The target was a bacterial nucleoside kinase: MFADDKEGVVCKVGKRNYLIDGVSGVGKTSVATELGKLGYQAIHGDRELKYRGDPETGEPVTPDTNPPTAKWLSEHQIWDIGKVKSYISNKDFEITFFCGGTRNYHKFVDLLDGIFILDVDQETMMKRIDERVAIDPTDFGATVEERELILDLHTTKQDIPKNGVIIDARQSLEEVVKSILRYTKN

The starting design was a minibinder of 87 residues: GAEEYRKEMRDLVTRIQMDFIEFPIKMKRALAALRAAIAAGGGGAGRALIRRRIDTAIAVRRRLPRDVDEHLRRIREAYERLLRSGQ

Backbone model:
């Protein structure tokens, strides 16, 4: 790349792109919001990227039950890959964080510079889910079926990337964000 | 360009599909919370909780047509931009 430094720009300022995922109730939305306040591009996956589709083909799908089962919803939460690539190619930001869970991360993982996994123990997770649902009973985790799935996913980790940097999300929001940013240096 | 507007319209259609998939789930959750509040009983605090859960269910019900209307409005706007880009 670099043969000239006419604008001093270039390979020292290469665009970096990260995924922030984690167990249920861990505060991914709060982390994304805080990173945005600090001036980073923070993409809320559930709001901006998510749709219901086949993780391998990307084809939109509809559930076979009404309402859908919690398992079906978890298995068909995917992101619009075109939008992901669009954000990655946007050089207006030096660092982009994609925040949230997706079942098709394998379709874009090779475009990322790193993955962070926000984690807490199962007891802490369920306490946080209880607190969230008490405030907003329309959130995920409000039903017995959903709570059983959340516990199963915490054990199996089948809904999150395996090879990410684990961040202890029992820490304060500020400390979680500091930990993430420390890893993005260099 | 024209493809950018077509993509925007397709994305909004997908968003409407999401609204219809998510609505029964949110309603199921809201009604479960309302059932729990009714079953718990308990004086004035109990009645206040029941009212809050009723209001939540009403808000969930009202949100679907509002969100769908907004997405359709944006589709129409993208369509109008597509027509102008072909001029």
């Amino acid at each position: 790349m670099f043969a000239d430094d006419k604008e001093g720009v270039v390979c020292k300022v290469g665009k970096r792109n990260y995924l922030i995922d984690g167990v249920s109730g861990v505060g991914k939305t709060s982390v994304a919001t805080e990173l945005g306040k600090l001036g980073y591009q923070a993409i809320h996956g559930d709001r901006e990227l998510k749709y219901r589709g086949d993780p391998e083909t990307g084809e939109p799908v509809t559930p076979d039950t009404n309402p859908p089962t919690a398992k079906w919803l978890s298995e068909h939460q995917i992101w619009d890959i075109g939008k992901v690539k669009s954000y990655i190619s946007n050089k207006d930001f030096e660092i982009t964080f994609f925040c949230g869970g997706t079942r098709n991360y394998h379709k874009f993982v090779d475009l990322l510079d790193g993955i962070f996994i926000l984690d807490v123990d199962q007891e802490t997770m369920m306490k946080r889910i209880d607190e969230r649902v008490a405030i907003d009973p329309t959130d995920f985790g409000a039903t017995v079926e959903e709570r059983e799935l959340i516990l199963d996913l915490h054990t199996t980790k089948q809904d999150i990337p395996k090879n990410g940097v684990i961040i202890d999300a029992r820490q304060s929001l500020e400390e979680v964000v500091k930990s993430i940013l420390r890893y993005t240096k260099n | 360009g024209a493809e950018e507007y077509r993509k925007e319209m397709r994305d909004l259609v997908t968003r409407i599909q999401m609204d219809f998939i998510e609505f029964p789930i949110k309603m199921k959750r809201a009604l479960a919370a309302l059932r729990a509040a009714i079953a718990a009983g308990g004086g004035g605090a109990g009645r206040a909780l029941i009212r809050r859960r009723i209001d939540t269910a009403i808000a969930v019900r009202r949100r679907l047509p509002r969100d769908v209307d907004e997405h359709l409005r944006r589709i129409r706007e993208a369509y109008e931009r597509l027509l102008r880009s072909g001029q």

The site combined a target strand (Lys50, Tyr51 and Arg52), a proline-rich loop around Pro60 to Pro68, a second loop around Pro137 and Thr138, and neighbouring helices. The binder met it mainly through its first helix. All structures and binding effects described here were computed, and none was measured. Each step made one mutation in the template, meaning the best design up to that point.

Step 1 made E22P in the binder's first helix, where Glu22 formed a salt bridge with target Arg52. The modelled interface deteriorated sharply, and the variant could not be placed reliably on the target. Proline removes both the negative charge and a backbone hydrogen bond donor, so it probably cost the salt bridge and disturbed the helix as well.

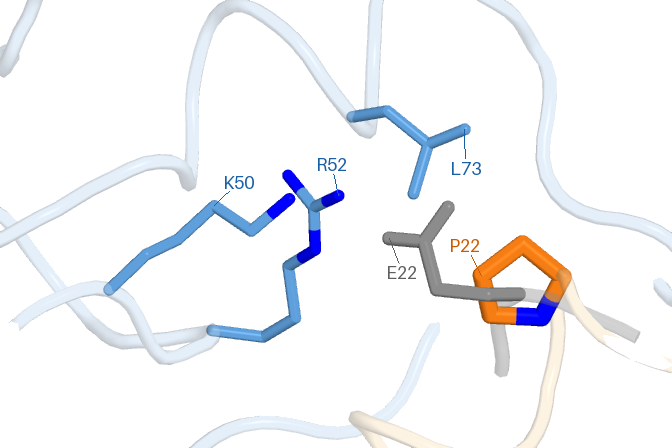
E22P beside target Lys50, Arg52 and Leu73, with the old side chain in gray, the new one in orange and target residues in blue. Dashes in these pictures mark polar contacts in a single prediction; the discussion ignores those that don't recur across predictions.

Step 2, M18E, replaced a methionine that lay against target Lys50, Tyr51 and Arg52. The predicted effect was neutral, and the template was kept. Glu18 made no lasting contact with the target, which suggests that the methionine's packing contributed little in this arrangement.

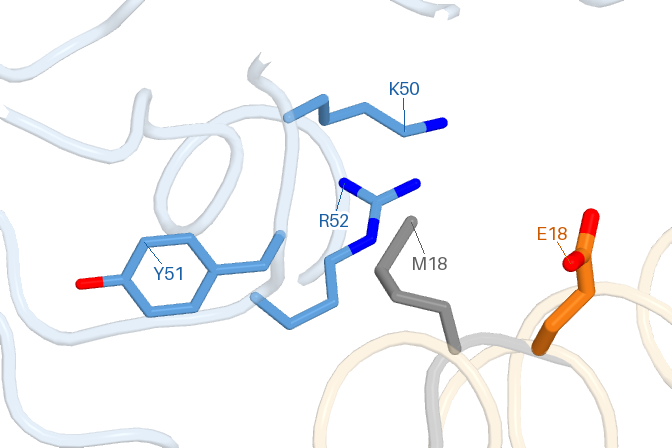
M18E next to target Lys50, Tyr51 and Arg52.

In step 3, A33L enlarged a first-helix alanine that rested on target Pro137. The variant underperformed badly in silico and had no dependable binding geometry. Alanine lets a helix approach another surface closely, and there may have been no room for leucine against this loop.

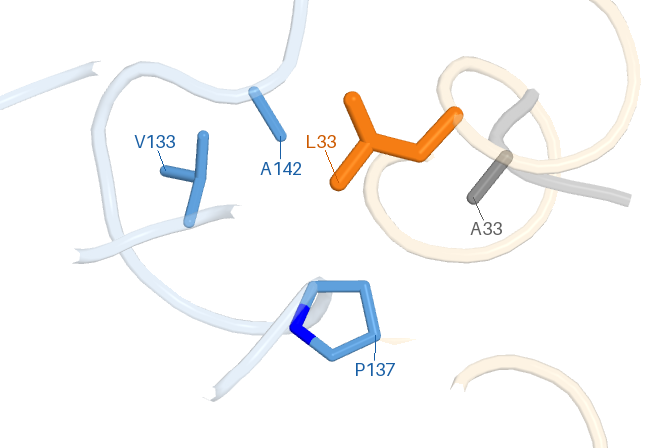
A33L with target Val133, Pro137 and Ala142.

Step 4 tried T14W, at a threonine in contact with target Tyr51. The modelled interface deteriorated. Trp14 still met Tyr51 but found no additional partner, so the large ring apparently added bulk without a better fit.

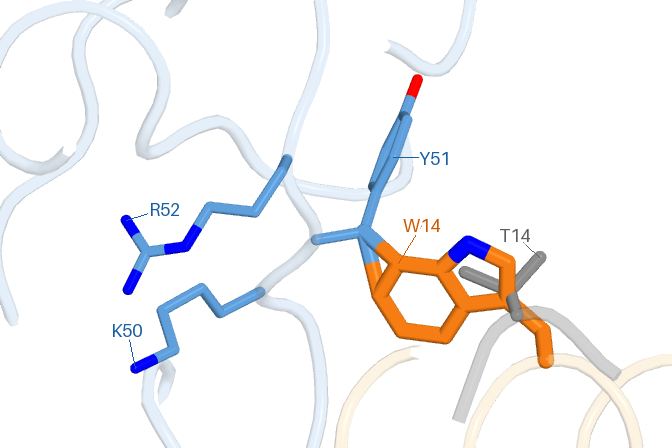
T14W near target Lys50, Tyr51 and Arg52.

Step 5 reversed a charge with R29D. Binder Arg29 formed a salt bridge with target Glu146, hydrogen-bonded to the backbone of Thr138, and lay along Thr138, Asp139, Phe140 and Ala142. The predicted effect was strongly negative, with no trustworthy placement of the binder. Aspartate was probably too short to replace those contacts, and its charge would be unwelcome near the target's Asp139 and Glu146.

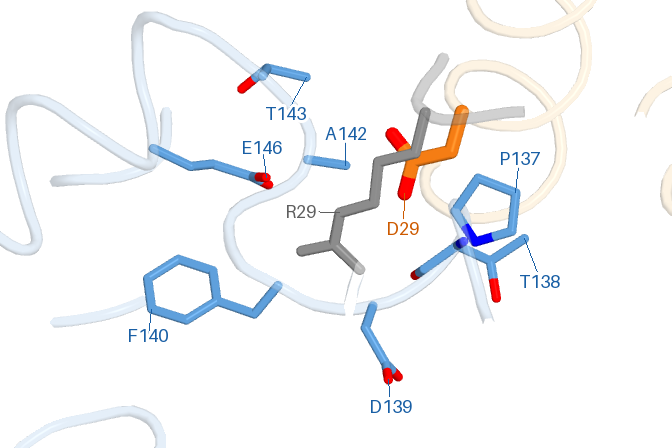
R29D laid onto the template's pose, with the target's Pro137 to Phe140 stretch and Glu146.

Step 6, K26Q, changed a first-helix lysine that only grazed target Thr138. This variant fell far short of the template in silico, and its position on the target was uncertain. So slight a contact does not explain the result, although the positive charge may have helped at longer range near an acidic loop.

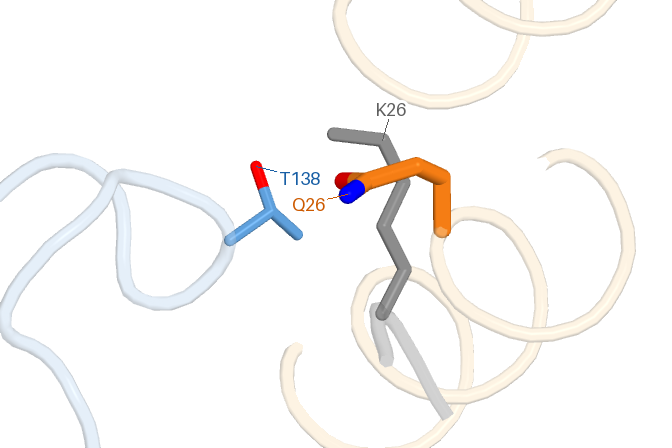
K26Q and target Thr138.

Step 7 returned to binder Arg29, the partner of target Thr138 and Glu146, with R29H. The modelled interface deteriorated greatly. His29 kept the hydrogen bond to the Thr138 backbone and touched both residues, but held Glu146 through a hydrogen bond in place of the salt bridge. Binder Pro24 also lost target Pro67, and binder Lys28 lost its salt bridge with target Glu145. A shorter, mostly neutral side chain seemed a poor substitute even when it reached the same partners.

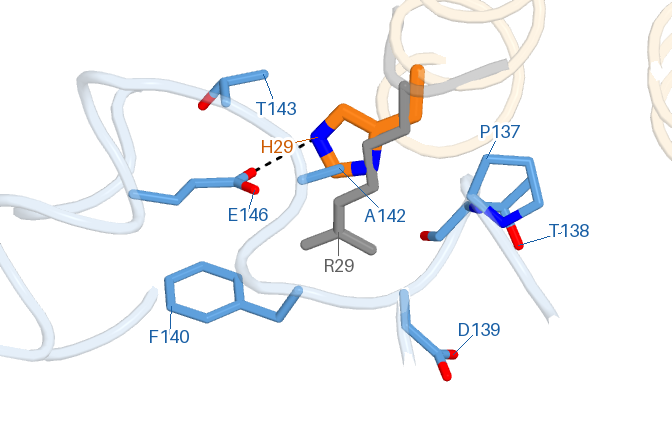
R29H among target residues including Thr138, Asp139 and Glu146.

In step 8, R29F put an aromatic ring in place of the same arginine, between the target's Thr138 loop and Glu146. The variant underperformed by a wide margin in silico, and no convincing complex emerged. Phenylalanine offers packing surface but neither charge nor side-chain hydrogen bonds, so bulk alone appeared insufficient here.

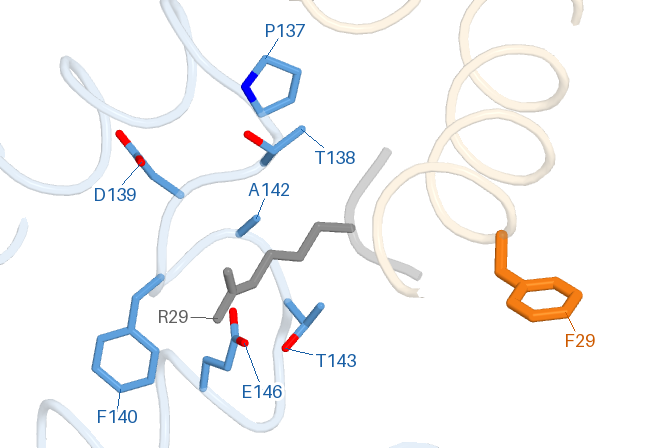
R29F laid onto the template's pose, near target Thr138, Phe140 and Glu146.

Step 9 made D11L, at a first-helix aspartate that sat close to the like-charged target Asp80. The modelled interface improved, and this variant became the template. Leu11 packed against target Pro60 and the binder shifted. Binder Lys7 gained a salt bridge with target Glu59, binder Thr14 moved from target Tyr51 to Val61, and binder Arg15 settled on Tyr51, while binder Met18 left target Lys50 and Tyr51. Relief of repulsion and a new hydrophobic contact probably both helped, though this one mutation could not separate them.

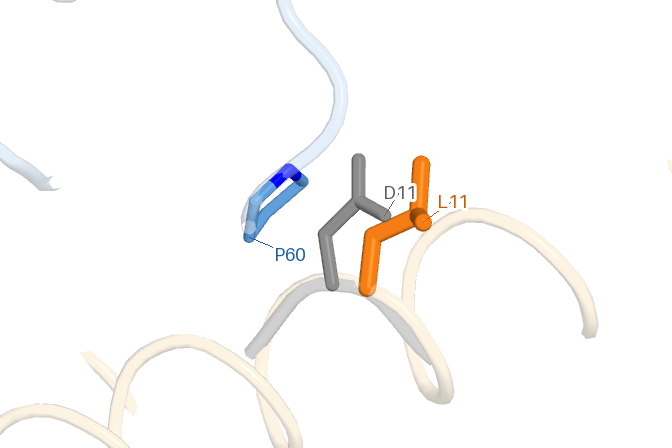
D11L and target Pro60, with the old binder laid onto the new pose.

Step 10 moved to the second helix with R63D. In the new template, Arg63 leaned on target Arg47 and hydrogen-bonded to the backbone of Asp46 and Arg47. The predicted effect was negative. Asp63 held no stable contact, binder Glu70 lost its salt bridge with target Lys83, and binder Glu22 stopped packing against target Arg52, although binder Lys26 gained contact with target Thr138. Aspartate cannot donate hydrogen bonds to backbone carbonyls as arginine does, which may account for the decline.

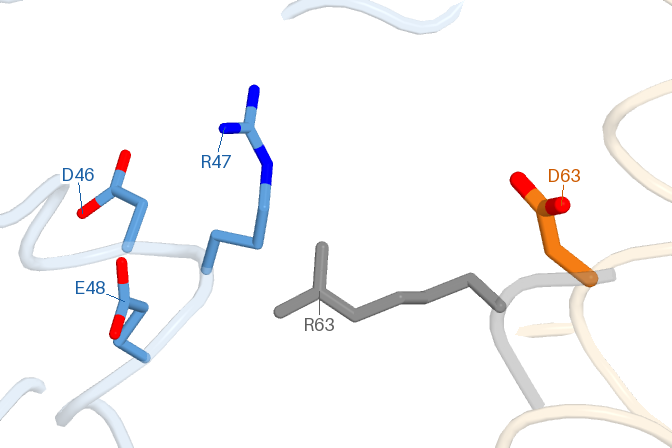
R63D facing target Asp46, Arg47 and Glu48.

Step 11, R29G, removed a side chain that now lay against target Thr138 and paired with Glu146. The variant underperformed in silico. Gly29 merely brushed Thr138, and binder Arg63 lost its bond to the target Asp46 backbone. New contacts from binder Ile21 to target Pro68 and from binder Lys26 to the Thr138 backbone apparently did not make up for the missing salt bridge. The penalty was milder than for the earlier substitutions here, but the template also differed.

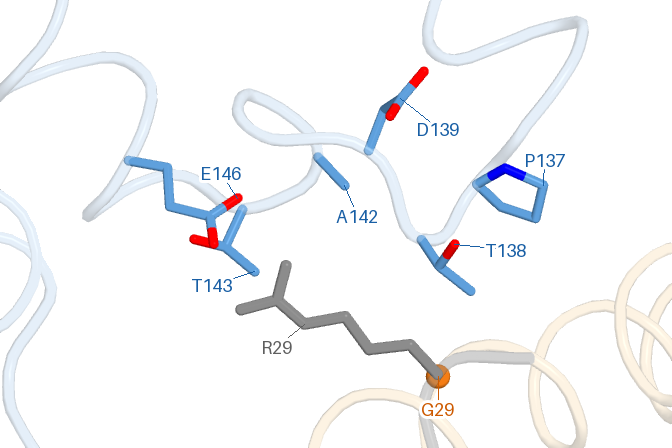
R29G with target residues including Pro137, Thr138 and Glu146.

Step 12 introduced P65I, at a second-helix proline with no persistent target contact. The predicted effect was positive, and the template now carried both D11L and P65I. Ile65 made no steady contact either. Elsewhere, binder Ile21 gained packing against target Pro68, while binder Arg63 lost its bond to the target Arg47 backbone and came near target Lys50. These mixed changes do not clearly explain the gain; replacing proline plausibly made the helix more regular and so helped indirectly.

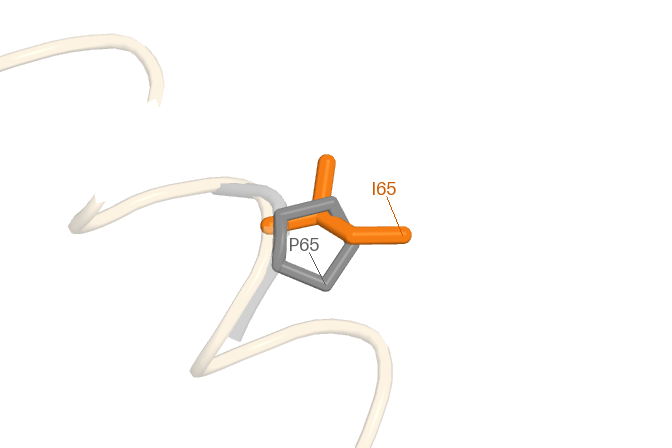
P65I, with no target residue close enough to be drawn.

Step 13 repeated R63D on this template, where Arg63 bonded to the backbone of target Asp46 and lay near the positive Lys50. The modelled interface deteriorated. Asp63 made only glancing contact with target Arg47, and binder Glu22 lost packing against target Arg52 and Leu73. Binder Lys26 no longer sat near Lys50, but any relief of repulsion seemed to count for less than the lost contacts.

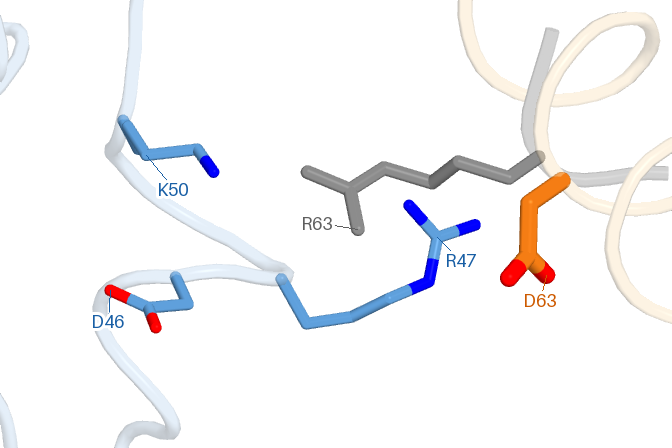
R63D alongside target Asp46, Arg47 and Lys50.

In step 14, L11I exchanged the leucine on target Pro60 for its isomer. The predicted effect was large and negative. Ile11 touched both Pro60 and Tyr51, yet binder Lys7 lost its salt bridge with target Glu59, and binder Arg15 and Glu22 lost packing against target Pro60 and Arg52, respectively. Isoleucine branches closer to the backbone, which may have changed how the helix sat. Hydrophobic character alone did not seem to be enough.

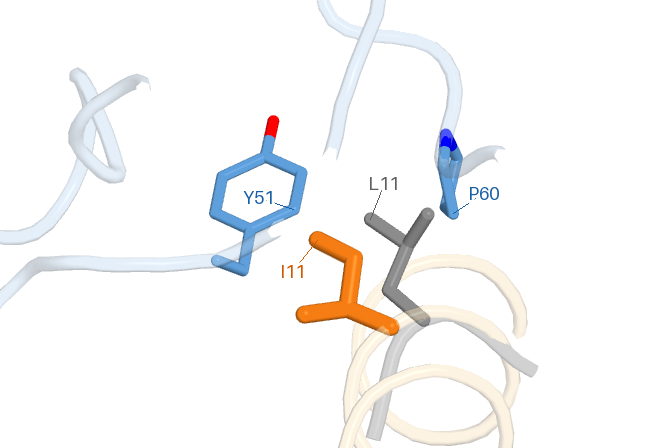
L11I with target Tyr51 and Pro60, the old binder laid onto the new pose.

Step 15 tested E70R, at the second-helix glutamate paired with target Lys83. In silico, the variant underperformed. Arg70 scarcely reached target Arg47, and binder Arg66 lost its hydrogen bond to that residue's backbone. The likely cost was trading a complementary charge for another positive one near basic target residues.

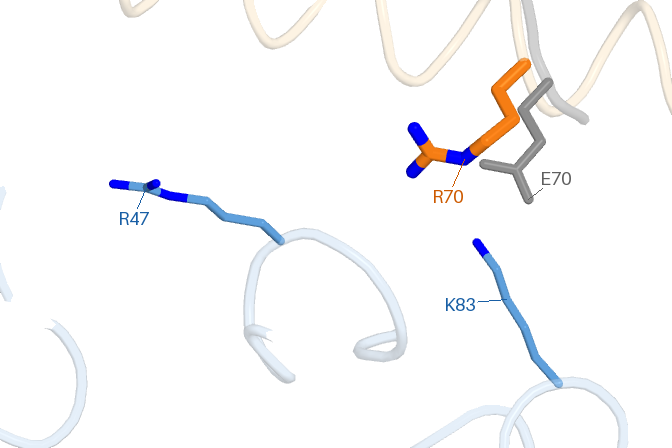
E70R near target Arg47 and Lys83.

Step 16 made R15M. Binder Arg15 lay across target Tyr51 and Pro60 and formed a salt bridge with Asp80. The modelled interface deteriorated severely. Met15 had no consistent partner and the binder shifted, its Val13 reaching target Pro60 and its Gln17 reaching target Arg52. Binder Lys7, Leu11 and Thr14 lost their respective contacts with target Glu59, Pro60 and Val61. Methionine is long but uncharged, so the arginine's salt bridge had probably helped hold this part of the helix in register.

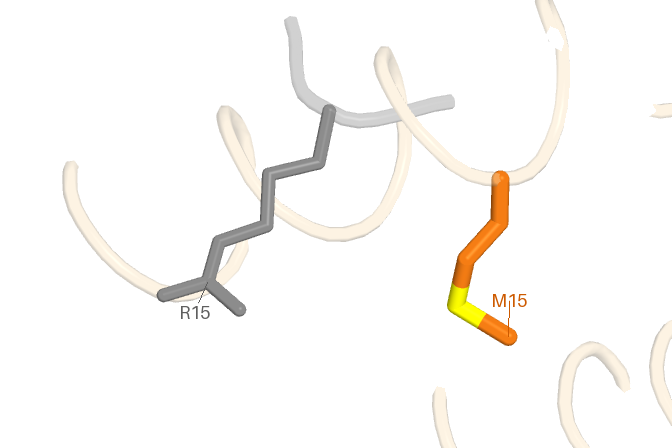
R15M with the old binder laid onto the new pose and no target residue near enough to be drawn.

Step 17, A30Q, lengthened a first-helix alanine that lightly touched target Thr138. The predicted effect was negative. Gln30 packed against Thr138 and hydrogen-bonded to it, and binder Arg66 gained a salt bridge with target Glu48. However, binder Ile21 lost target Pro68, and binder Arg53 lost its bond to the target Ala134 backbone. Making room for glutamine may have displaced contacts worth more than those it added.

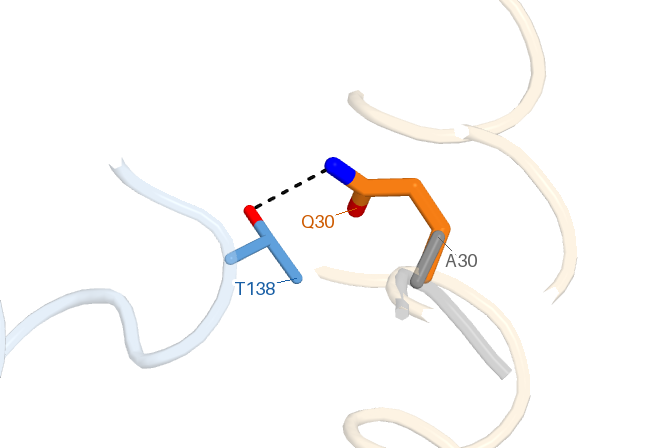
A30Q beside target Thr138.

Step 18 applied R63Q to the arginine that bonded to the target Asp46 backbone near Lys50. The variant underperformed heavily in silico. Gln63 hydrogen-bonded to target Arg47 instead, and binder Arg66 lost its bond to the Arg47 backbone. Both glutamine and aspartate gave up the Asp46 bond, which points to a need for arginine's reach, but the contacts do not explain why the neutral residue fared worse.

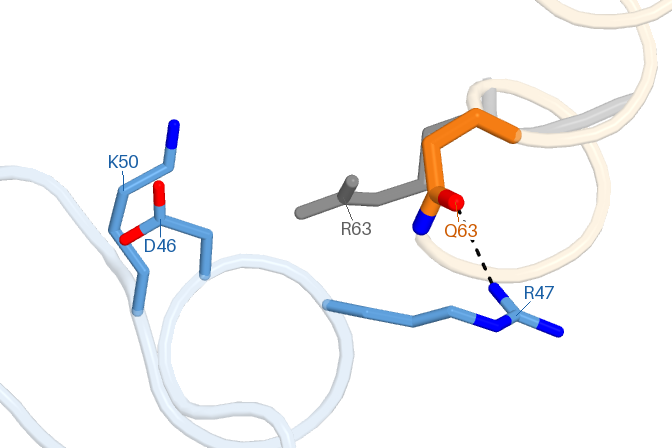
R63Q with target Asp46, Arg47 and Lys50.

The best design overall carried D11L and P65I, had a confidently predicted interface, and far outperformed the starting design in silico: GAEEYRKEMRLLVTRIQMDFIEFPIKMKRALAALRAAIAAGGGGAGRALIRRRIDTAIAVRRRLIRDVDEHLRRIREAYERLLRSGQ

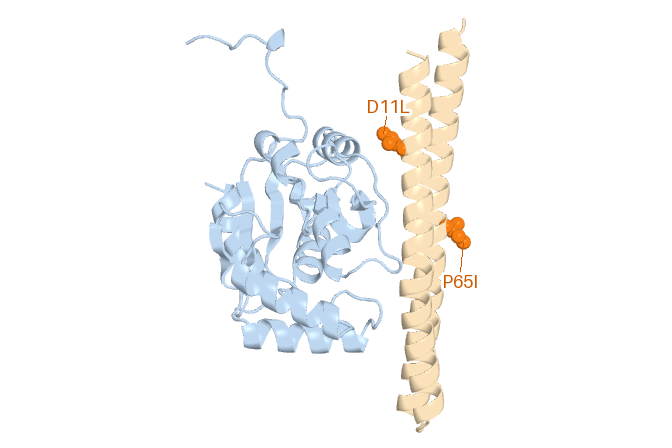
The whole final complex, with the target in pale blue, the binder in pale orange and the side chains changed by D11L and P65I as orange spheres.

Against this target, the predictions favored a first helix that laid nonpolar side chains along the proline-rich loop. Binder position 11 did best with leucine against target Pro60, in preference to aspartate or isoleucine. Binder Thr14, Met18, Ile21 and Ile25 continued the packing from target Pro60 to Pro68, although position 18 had tolerated glutamate in the starting pose. Around this patch, the favored binder residues were charge partners: Arg15 for target Asp80, Glu22 for target Arg52 and Arg29 for target Glu146. Binder Lys7 also paired with target Glu59, but was never varied.

On the second helix, the predictions favored arginine at position 63 to reach the target backbone at Asp46, glutamate at 70 for target Lys83, and isoleucine over proline at 65. On the first, they also favored keeping Lys26, despite its sparse contacts, and the small Ala30 and Ala33 facing target Thr138 and Pro137. The features to avoid, as modelled, were proline within the helices, an acidic residue beside target Asp80, larger side chains at binder positions 14, 30 and 33, and replacements for Arg15, Arg29 or Arg63, even ones that formed a hydrogen bond of their own.